User: What surface does this minibinder cover on its target, small ribosomal subunit protein bS20 from a Planctomycetota bacterium?

Target: MKPLAHLPASGRMGGPIFGKHHLEKMPNTPSAKRDLKKSADRRELNRGRKSSMRTWIKKTLVAVEAGDLEAAETNFVMAQKMIDKNAKWNQIHANTAAHSKSKLAKAVASLKK

Starting binder: DETEEIIRDLEYLIESEDIDDDDRKHLIRVKAKLESGYEGSPNFKIALRRAQVLIILIKDDND

The predicted pose of the binder on its target:
């Protein structure tokens, strides 16, 4: 497949960009060092995102265990939001998200009978 | 054997730093009941479901 031959470079670089070279490959900056630090910062952010998701899942299931339907339904709404966000953020696979939501829904439904 | 697989997953999570102490105590209780062959109360079924969701999420995180 042919690359975009006329994608403009930033500003007045003036170089030909007709598919002979690849602009997404920024030339020779110390990006490898910055990528390592950004990877560490991203890992910490992602841990916080997953921890929040697990907290809402726990709150939902604890409310079900306690027989508190109102709390279980409220917490289930938040848990679904967090599960969907983490799937959107690629922190969990879509199948994992669907499986977790299904198990939560069944748990809440057991209170409603 | 599905029960034995669940027990192995519980053992893995119990030693994990990814869960808090409250969840760890919960998993220990569920594991003990599964090992004894206990089943049948509605509360245990809910407790098992809580453990299974944790297993799903933690195993996905390790991929």

Advisor: The site of interest is a mostly helical face, where hydrophobic target residues such as Leu61 and Leu104 lie among charged ones, including Arg54, Glu65 and Lys103. None of these binders has been made or assayed, so structures and outcomes alike are computed. Each trial is compared with the template, the best design so far.

User: What do Ile56Leu and Leu57His do in the binder's third helix?

Advisor: The starting binder has no reliable pose, so neither original residue has assignable partners. Predicted affinity is lower. The variant also lacks a settled position, leaving the drop unexplained.

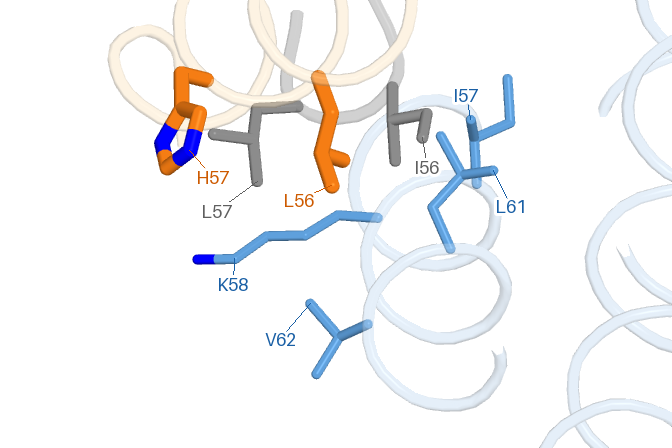
Ile56Leu and Leu57His near target Ile57 and Leu61, with the old binder overlaid on the new pose, old side chains gray, new ones orange and target residues blue. The close-ups each come from a single predicted structure, whose polar contacts are dashed; a bond that most other predictions lack is treated as absent in the text.

User: And Asp22Glu in helix 2, with Ile46Arg in helix 3?

Advisor: Neither starting residue has defined contacts. This pair also lowers predicted affinity. Lengthening an acid and charging a hydrophobic position leave the docking uncertain.

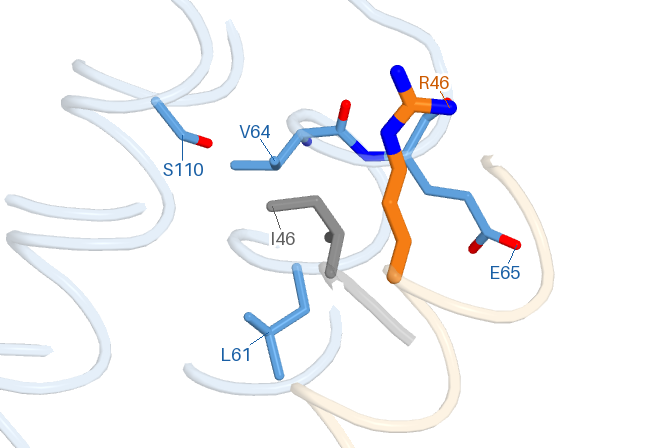
Ile46Arg near target Leu61, Val64 and Glu65.

User: What about Asp23Tyr in helix 2 and Val53Ala in helix 3?

Advisor: The original partners are again unknown, and predicted affinity falls. No dependable pose emerges to show why.

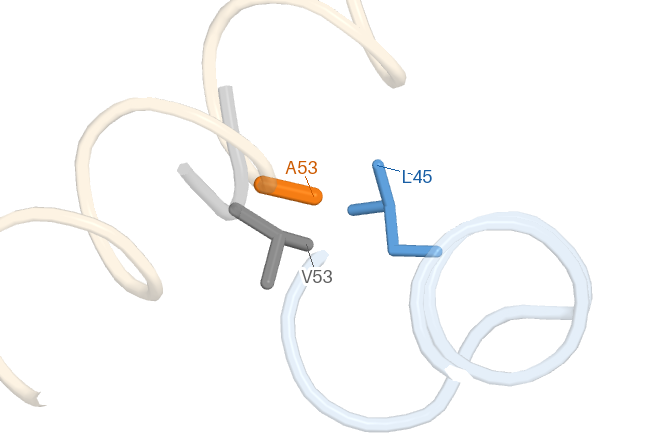
Val53Ala near target Leu45, with the old binder overlaid on the new pose.

User: Suppose Asp23Met accompanies Ile46Arg?

Advisor: Against the same unplaced template, predicted affinity is lower. The binder becomes more positive, which may suit this basic target poorly, but no reliable contacts support that inference.

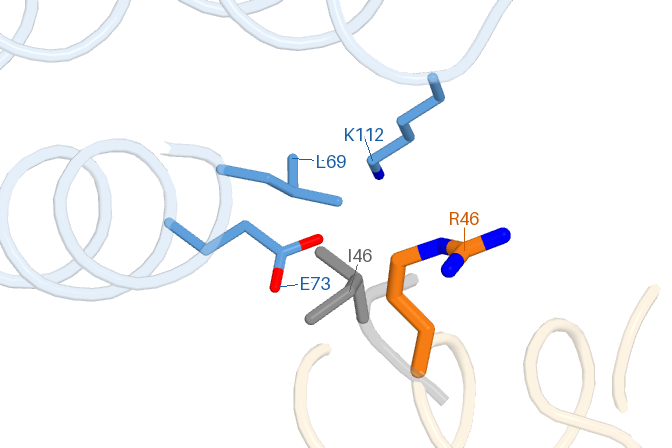
Ile46Arg near target Leu69 and Glu73, with the old binder overlaid on the new pose.

User: How do Ile46Leu and Ile56Ala fare?

Advisor: Neither isoleucine has an established partner. Predicted affinity comes out lower, with no trustworthy geometry to explain it. The starting binder remains the template.

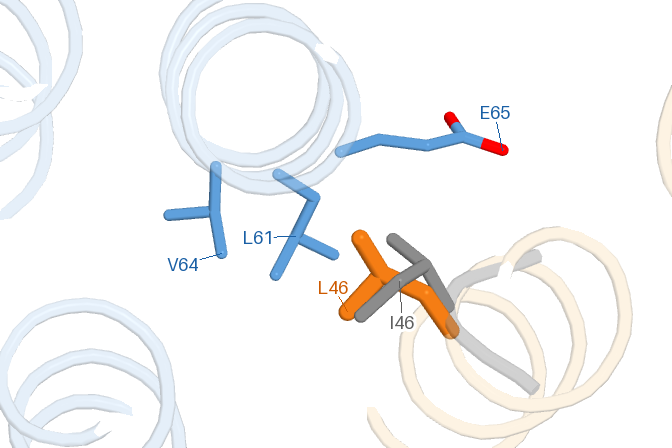
Ile46Leu near target Leu61 and Val64, with the old binder overlaid on the new pose.

User: What happens with Arg50Ala and Gln52Glu in helix 3?

Advisor: Both positions begin without defined contacts. Predicted affinity is much higher, and this becomes the template. The binder now docks, with its Ala50 against target Glu65 and its Glu52 forming a salt bridge with target Lys103. The acid may anchor the helix while the small alanine lets it approach, though their contributions cannot be separated.

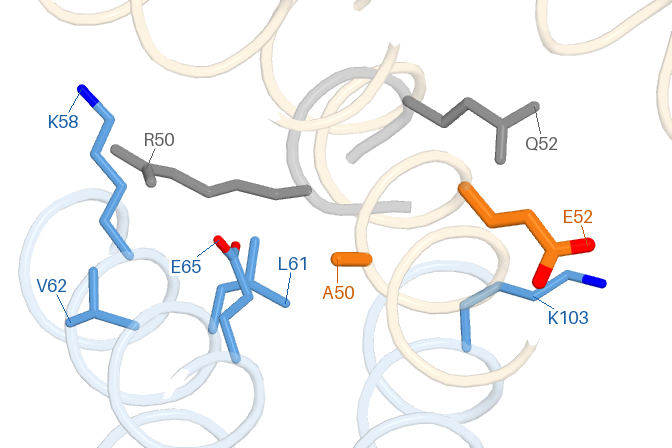
Arg50Ala and Gln52Glu with target Leu61, Glu65 and Lys103.

User: What about Val30Ala in helix 2, with Lys45Trp and Ile46Met in helix 3?

Advisor: Binder Val30 grazes target Glu65, binder Lys45 sits near the like-charged target Lys113, and binder Ile46 rests on target Val64 and Leu111. Predicted affinity drops sharply. The pose becomes uncertain, perhaps because hydrophobic packing is disturbed, but no single mutation can be blamed.

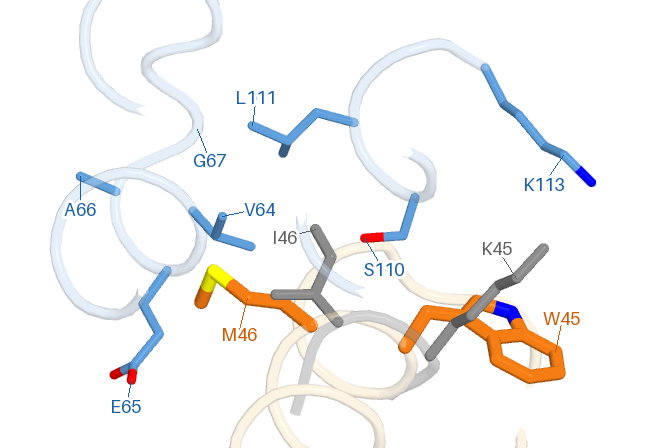
Ile46Met and Lys45Trp overlaid on the earlier pose, near target Val64, Leu111 and Lys113.

User: And Val53Ala with Asp60Met, both in helix 3?

Advisor: Binder Val53 lies against target Leu61, Lys103 and Leu104, while binder Asp60 pairs with target Lys50 and touches Thr96. Predicted affinity is higher, so both mutations carry forward.

Ala53 keeps the valine's partners, and Met60 trades the salt bridge for packing against target Met53 and Thr96. The pose shifts, bringing binder Ile46, Ile56 and Asp63 onto target Ser110, Ser100 and His93, respectively. A smaller central residue and a flexible hydrophobic one plausibly seat the helix better together.

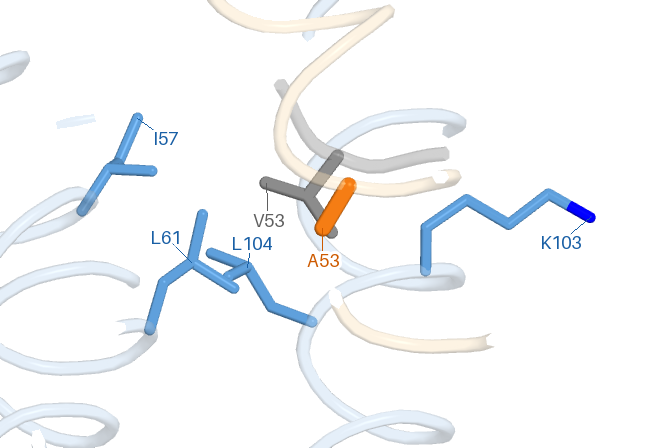
Val53Ala among target Ile57, Leu61, Lys103 and Leu104.

User: What do Lys33Glu in helix 2 and Arg49Gly in helix 3 change?

Advisor: Binder Lys33 forms a salt bridge with target Glu65. Binder Arg49 lies along target Lys106, Ala107 and Ser110, despite sharing the lysine's charge. The result is lower predicted affinity. Glu33 has no lasting partner, and Gly49 only brushes the target. Binder Glu52 gains a bridge to target Lys106, but the lost contacts and glycine's flexibility probably outweigh it.

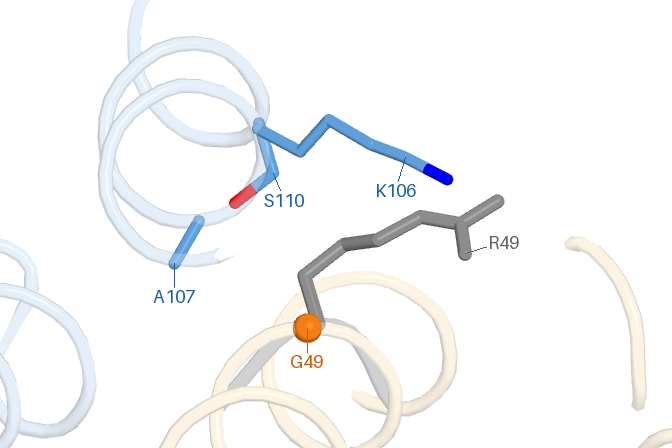
Arg49Gly beside target Lys106, Ala107 and Ser110.

User: How about Glu52Leu and Ala53Gly?

Advisor: Binder Glu52 pairs with target Lys103, and Ala53 nestles against target Leu61, Lys103 and Leu104. Predicted affinity is far lower. No reliable pose survives, possibly because the charge pair disappears just as glycine removes packing and loosens the helix.

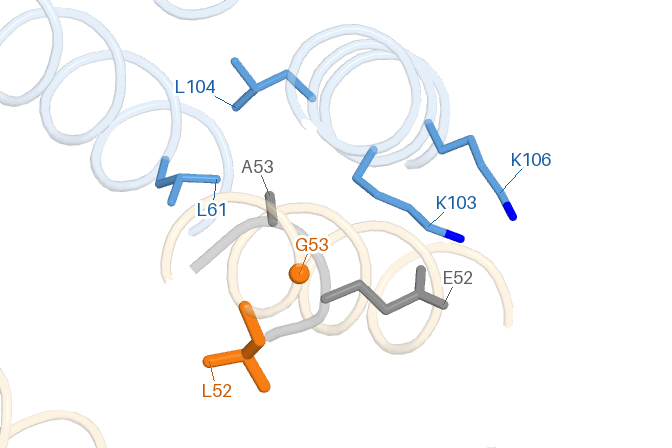
Ala53Gly and Glu52Leu overlaid on the earlier pose, near target Leu61, Lys103 and Leu104.

User: And Glu52Lys with Leu57Phe?

Advisor: Binder Glu52 holds that same bridge, while Leu57 contacts target Arg54, Ile57 and Lys58. Predicted affinity falls steeply. Lys52 finds no steady partner, and Phe57 retains only target Ile57. Repulsion from target Lys103 and a poorly fitting ring could both contribute.

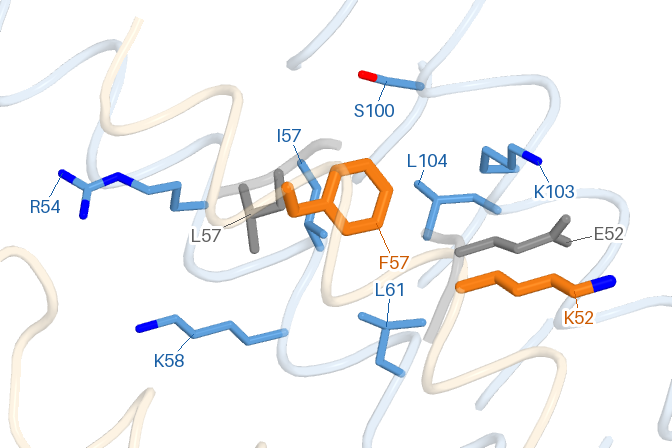
Leu57Phe and Glu52Lys with target Arg54, Ile57, Lys58 and Lys103.

User: What follows from Leu13Phe in helix 1, Tyr38Glu in a loop and Asp61Ala in helix 3?

Advisor: Only Asp61 steadily engages the target, through a salt bridge to its Arg54. Predicted affinity rises, and all three mutations join the template. Ala61 merely skims that arginine, Phe13 and Glu38 have no regular partners, and binder Asp63 leaves target His93. These contacts do not explain the gain.

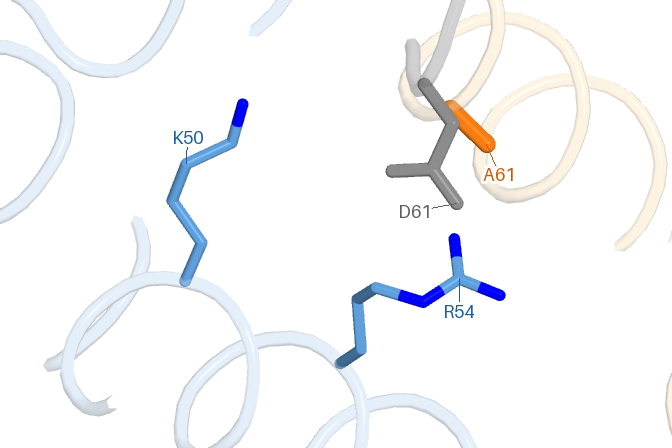
Asp61Ala near target Lys50 and Arg54.

User: What about His26Met in helix 2 and Lys59Arg in helix 3?

Advisor: Binder His26 hydrogen-bonds to target Glu65, whereas Lys59 has no persistent contact. Predicted affinity is lower. Met26 leans on target Lys58 instead, Arg59 stays unengaged, and binder Ala50 loses touch with target Glu65. This trial cannot show which mutation is responsible.

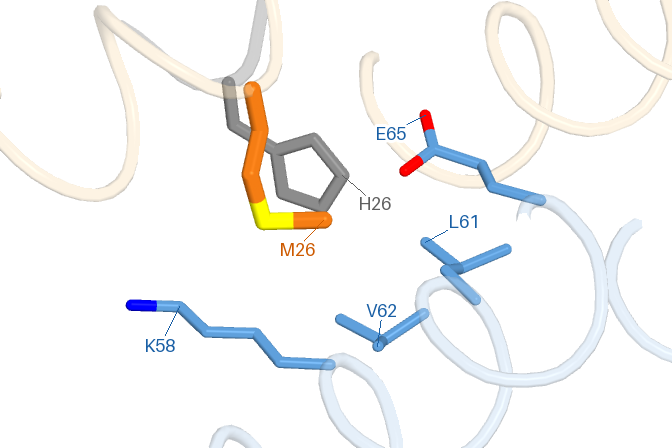
His26Met near target Lys58, Leu61 and Glu65.

User: Suppose His26Met comes with Glu2Ser in helix 1?

Advisor: Binder His26 has its bond to target Glu65, and Glu2 has no stable partner. Predicted affinity is about unchanged, so the template stays. Met26 again meets target Lys58, while binder Lys33 and Ala50 both release target Glu65. Binder Arg49 no longer sits close to the charge of target Lys106, which may help offset those losses.

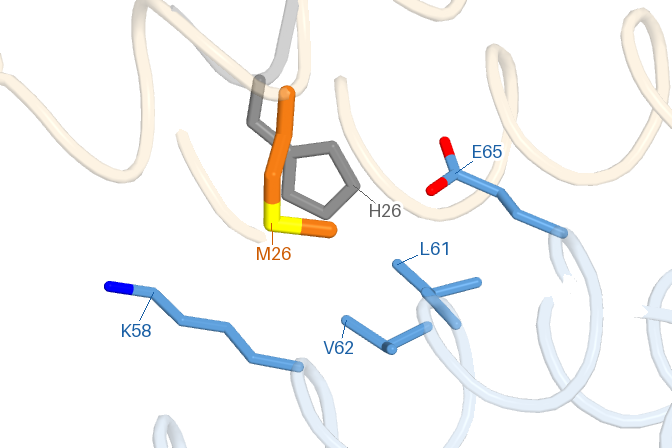
His26Met with target Lys58, Val62 and Glu65.

User: How do the loop mutations Asp20Glu and Asp63Gln fare with Leu48Phe in helix 3?

Advisor: Binder Asp63 lightly touches target Thr96, and the others make no steady contact. Predicted affinity is higher, making this the template. Gln63 packs against target His93 and Thr96 and hydrogen-bonds to the threonine. Since Glu20 and Phe48 remain unengaged, the longer, neutral glutamine is the likeliest contributor, though it is not tried alone.

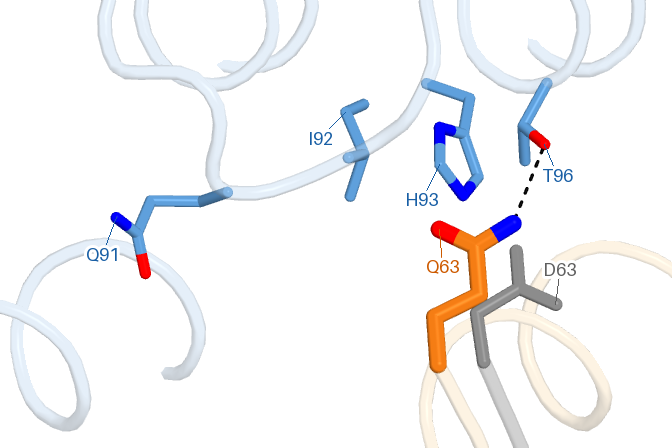
Asp63Gln beside target His93 and Thr96.

User: What happens with Lys45Tyr, Glu52Phe and Ala53Gly?

Advisor: Binder Lys45 grazes target Ser110, Glu52 bridges to target Lys103, and Ala53 fits against target Leu61, Lys103 and Leu104. Much lower predicted affinity follows. The binder loses its defined placement, consistent with the earlier trial that removes this acid and puts glycine beside it.

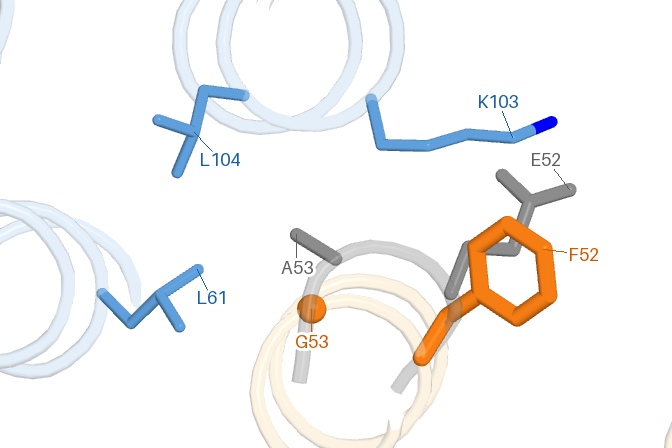
Ala53Gly and Glu52Phe near target Leu61, Lys103 and Leu104.

User: And Ile46Ser, Ile56Leu and Leu57Pro?

Advisor: In the binder, Ile46 covers target Val64, Ser110 and Leu111, Ile56 meets target His99 and Ser100, and Leu57 touches target Arg54, Ile57 and Lys58. Predicted affinity is far lower. Docking becomes unreliable, plausibly because proline disrupts the binding helix and serine gives up hydrophobic contact.

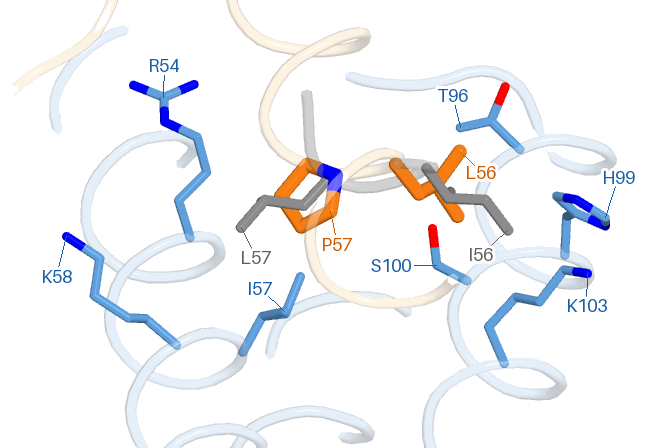
Ile56Leu and Leu57Pro with target Arg54, Ile57, His99 and Ser100.

User: What about Asp9Glu in helix 1 with His26Met?

Advisor: Binder Asp9 has no steady partner, and His26 bonds to target Glu65. Predicted affinity holds roughly level, and the template is kept. Met26 rests on target Lys58, while binder Ala50 parts from target Glu65. The new packing may compensate, which hints that Lys59Arg contributes to the earlier decline.

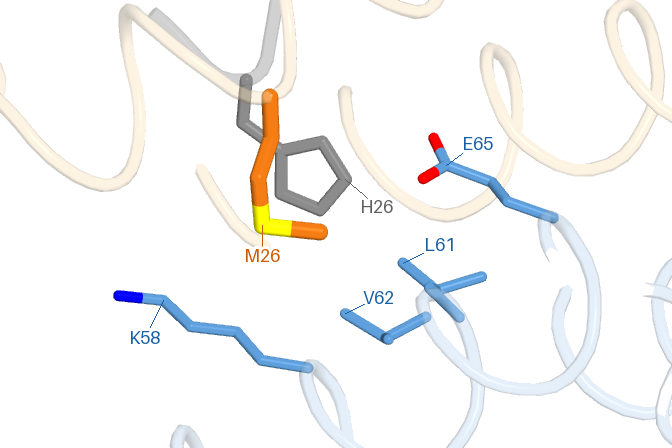
His26Met beside target Lys58 and Glu65.

User: Which design comes out best, and what does this target want?

Advisor: The best carries Arg50Ala, Gln52Glu, Val53Ala, Asp60Met, Leu13Phe, Tyr38Glu, Asp61Ala, Asp20Glu, Leu48Phe and Asp63Gln. Its interface is confidently modelled, and its predicted affinity is much higher than the starting binder's.

Final binder: DETEEIIRDLEYFIESEDIEDDDRKHLIRVKAKLESGEEGSPNFKIAFRAAEALIILIKMANQ

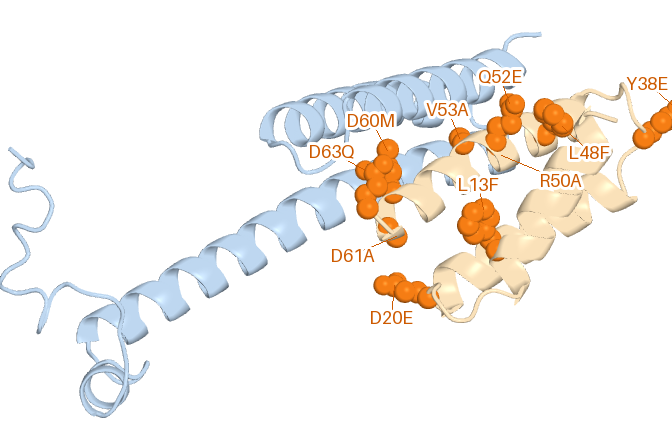
The final complex, with the target pale blue, the binder pale orange and side chains that differ from the start as orange spheres.

The predictions favor an interface carried by the binder's third helix. At its center are alanines at 50 and 53, against target Glu65 and Leu61 respectively, and glutamate at 52 to pair with target Lys103. Hydrophobic binder residues Ile46, Leu54, Ile56, Leu57 and Met60 extend the packing, helped by the long side chain of Arg49, while Gln63 offers a hydrogen bond to target Thr96.

From helix 2, binder Asp23 pairs with target Arg54 and Lys58. Binder His26 and Lys33 reach target Glu65, although those links appear replaceable.

The predictions disfavor combinations that put glycine or proline in helix 3, remove the acid at 52, or replace binder Ile46 or Leu57. Because mutations always come in groups here, each preference remains an inference.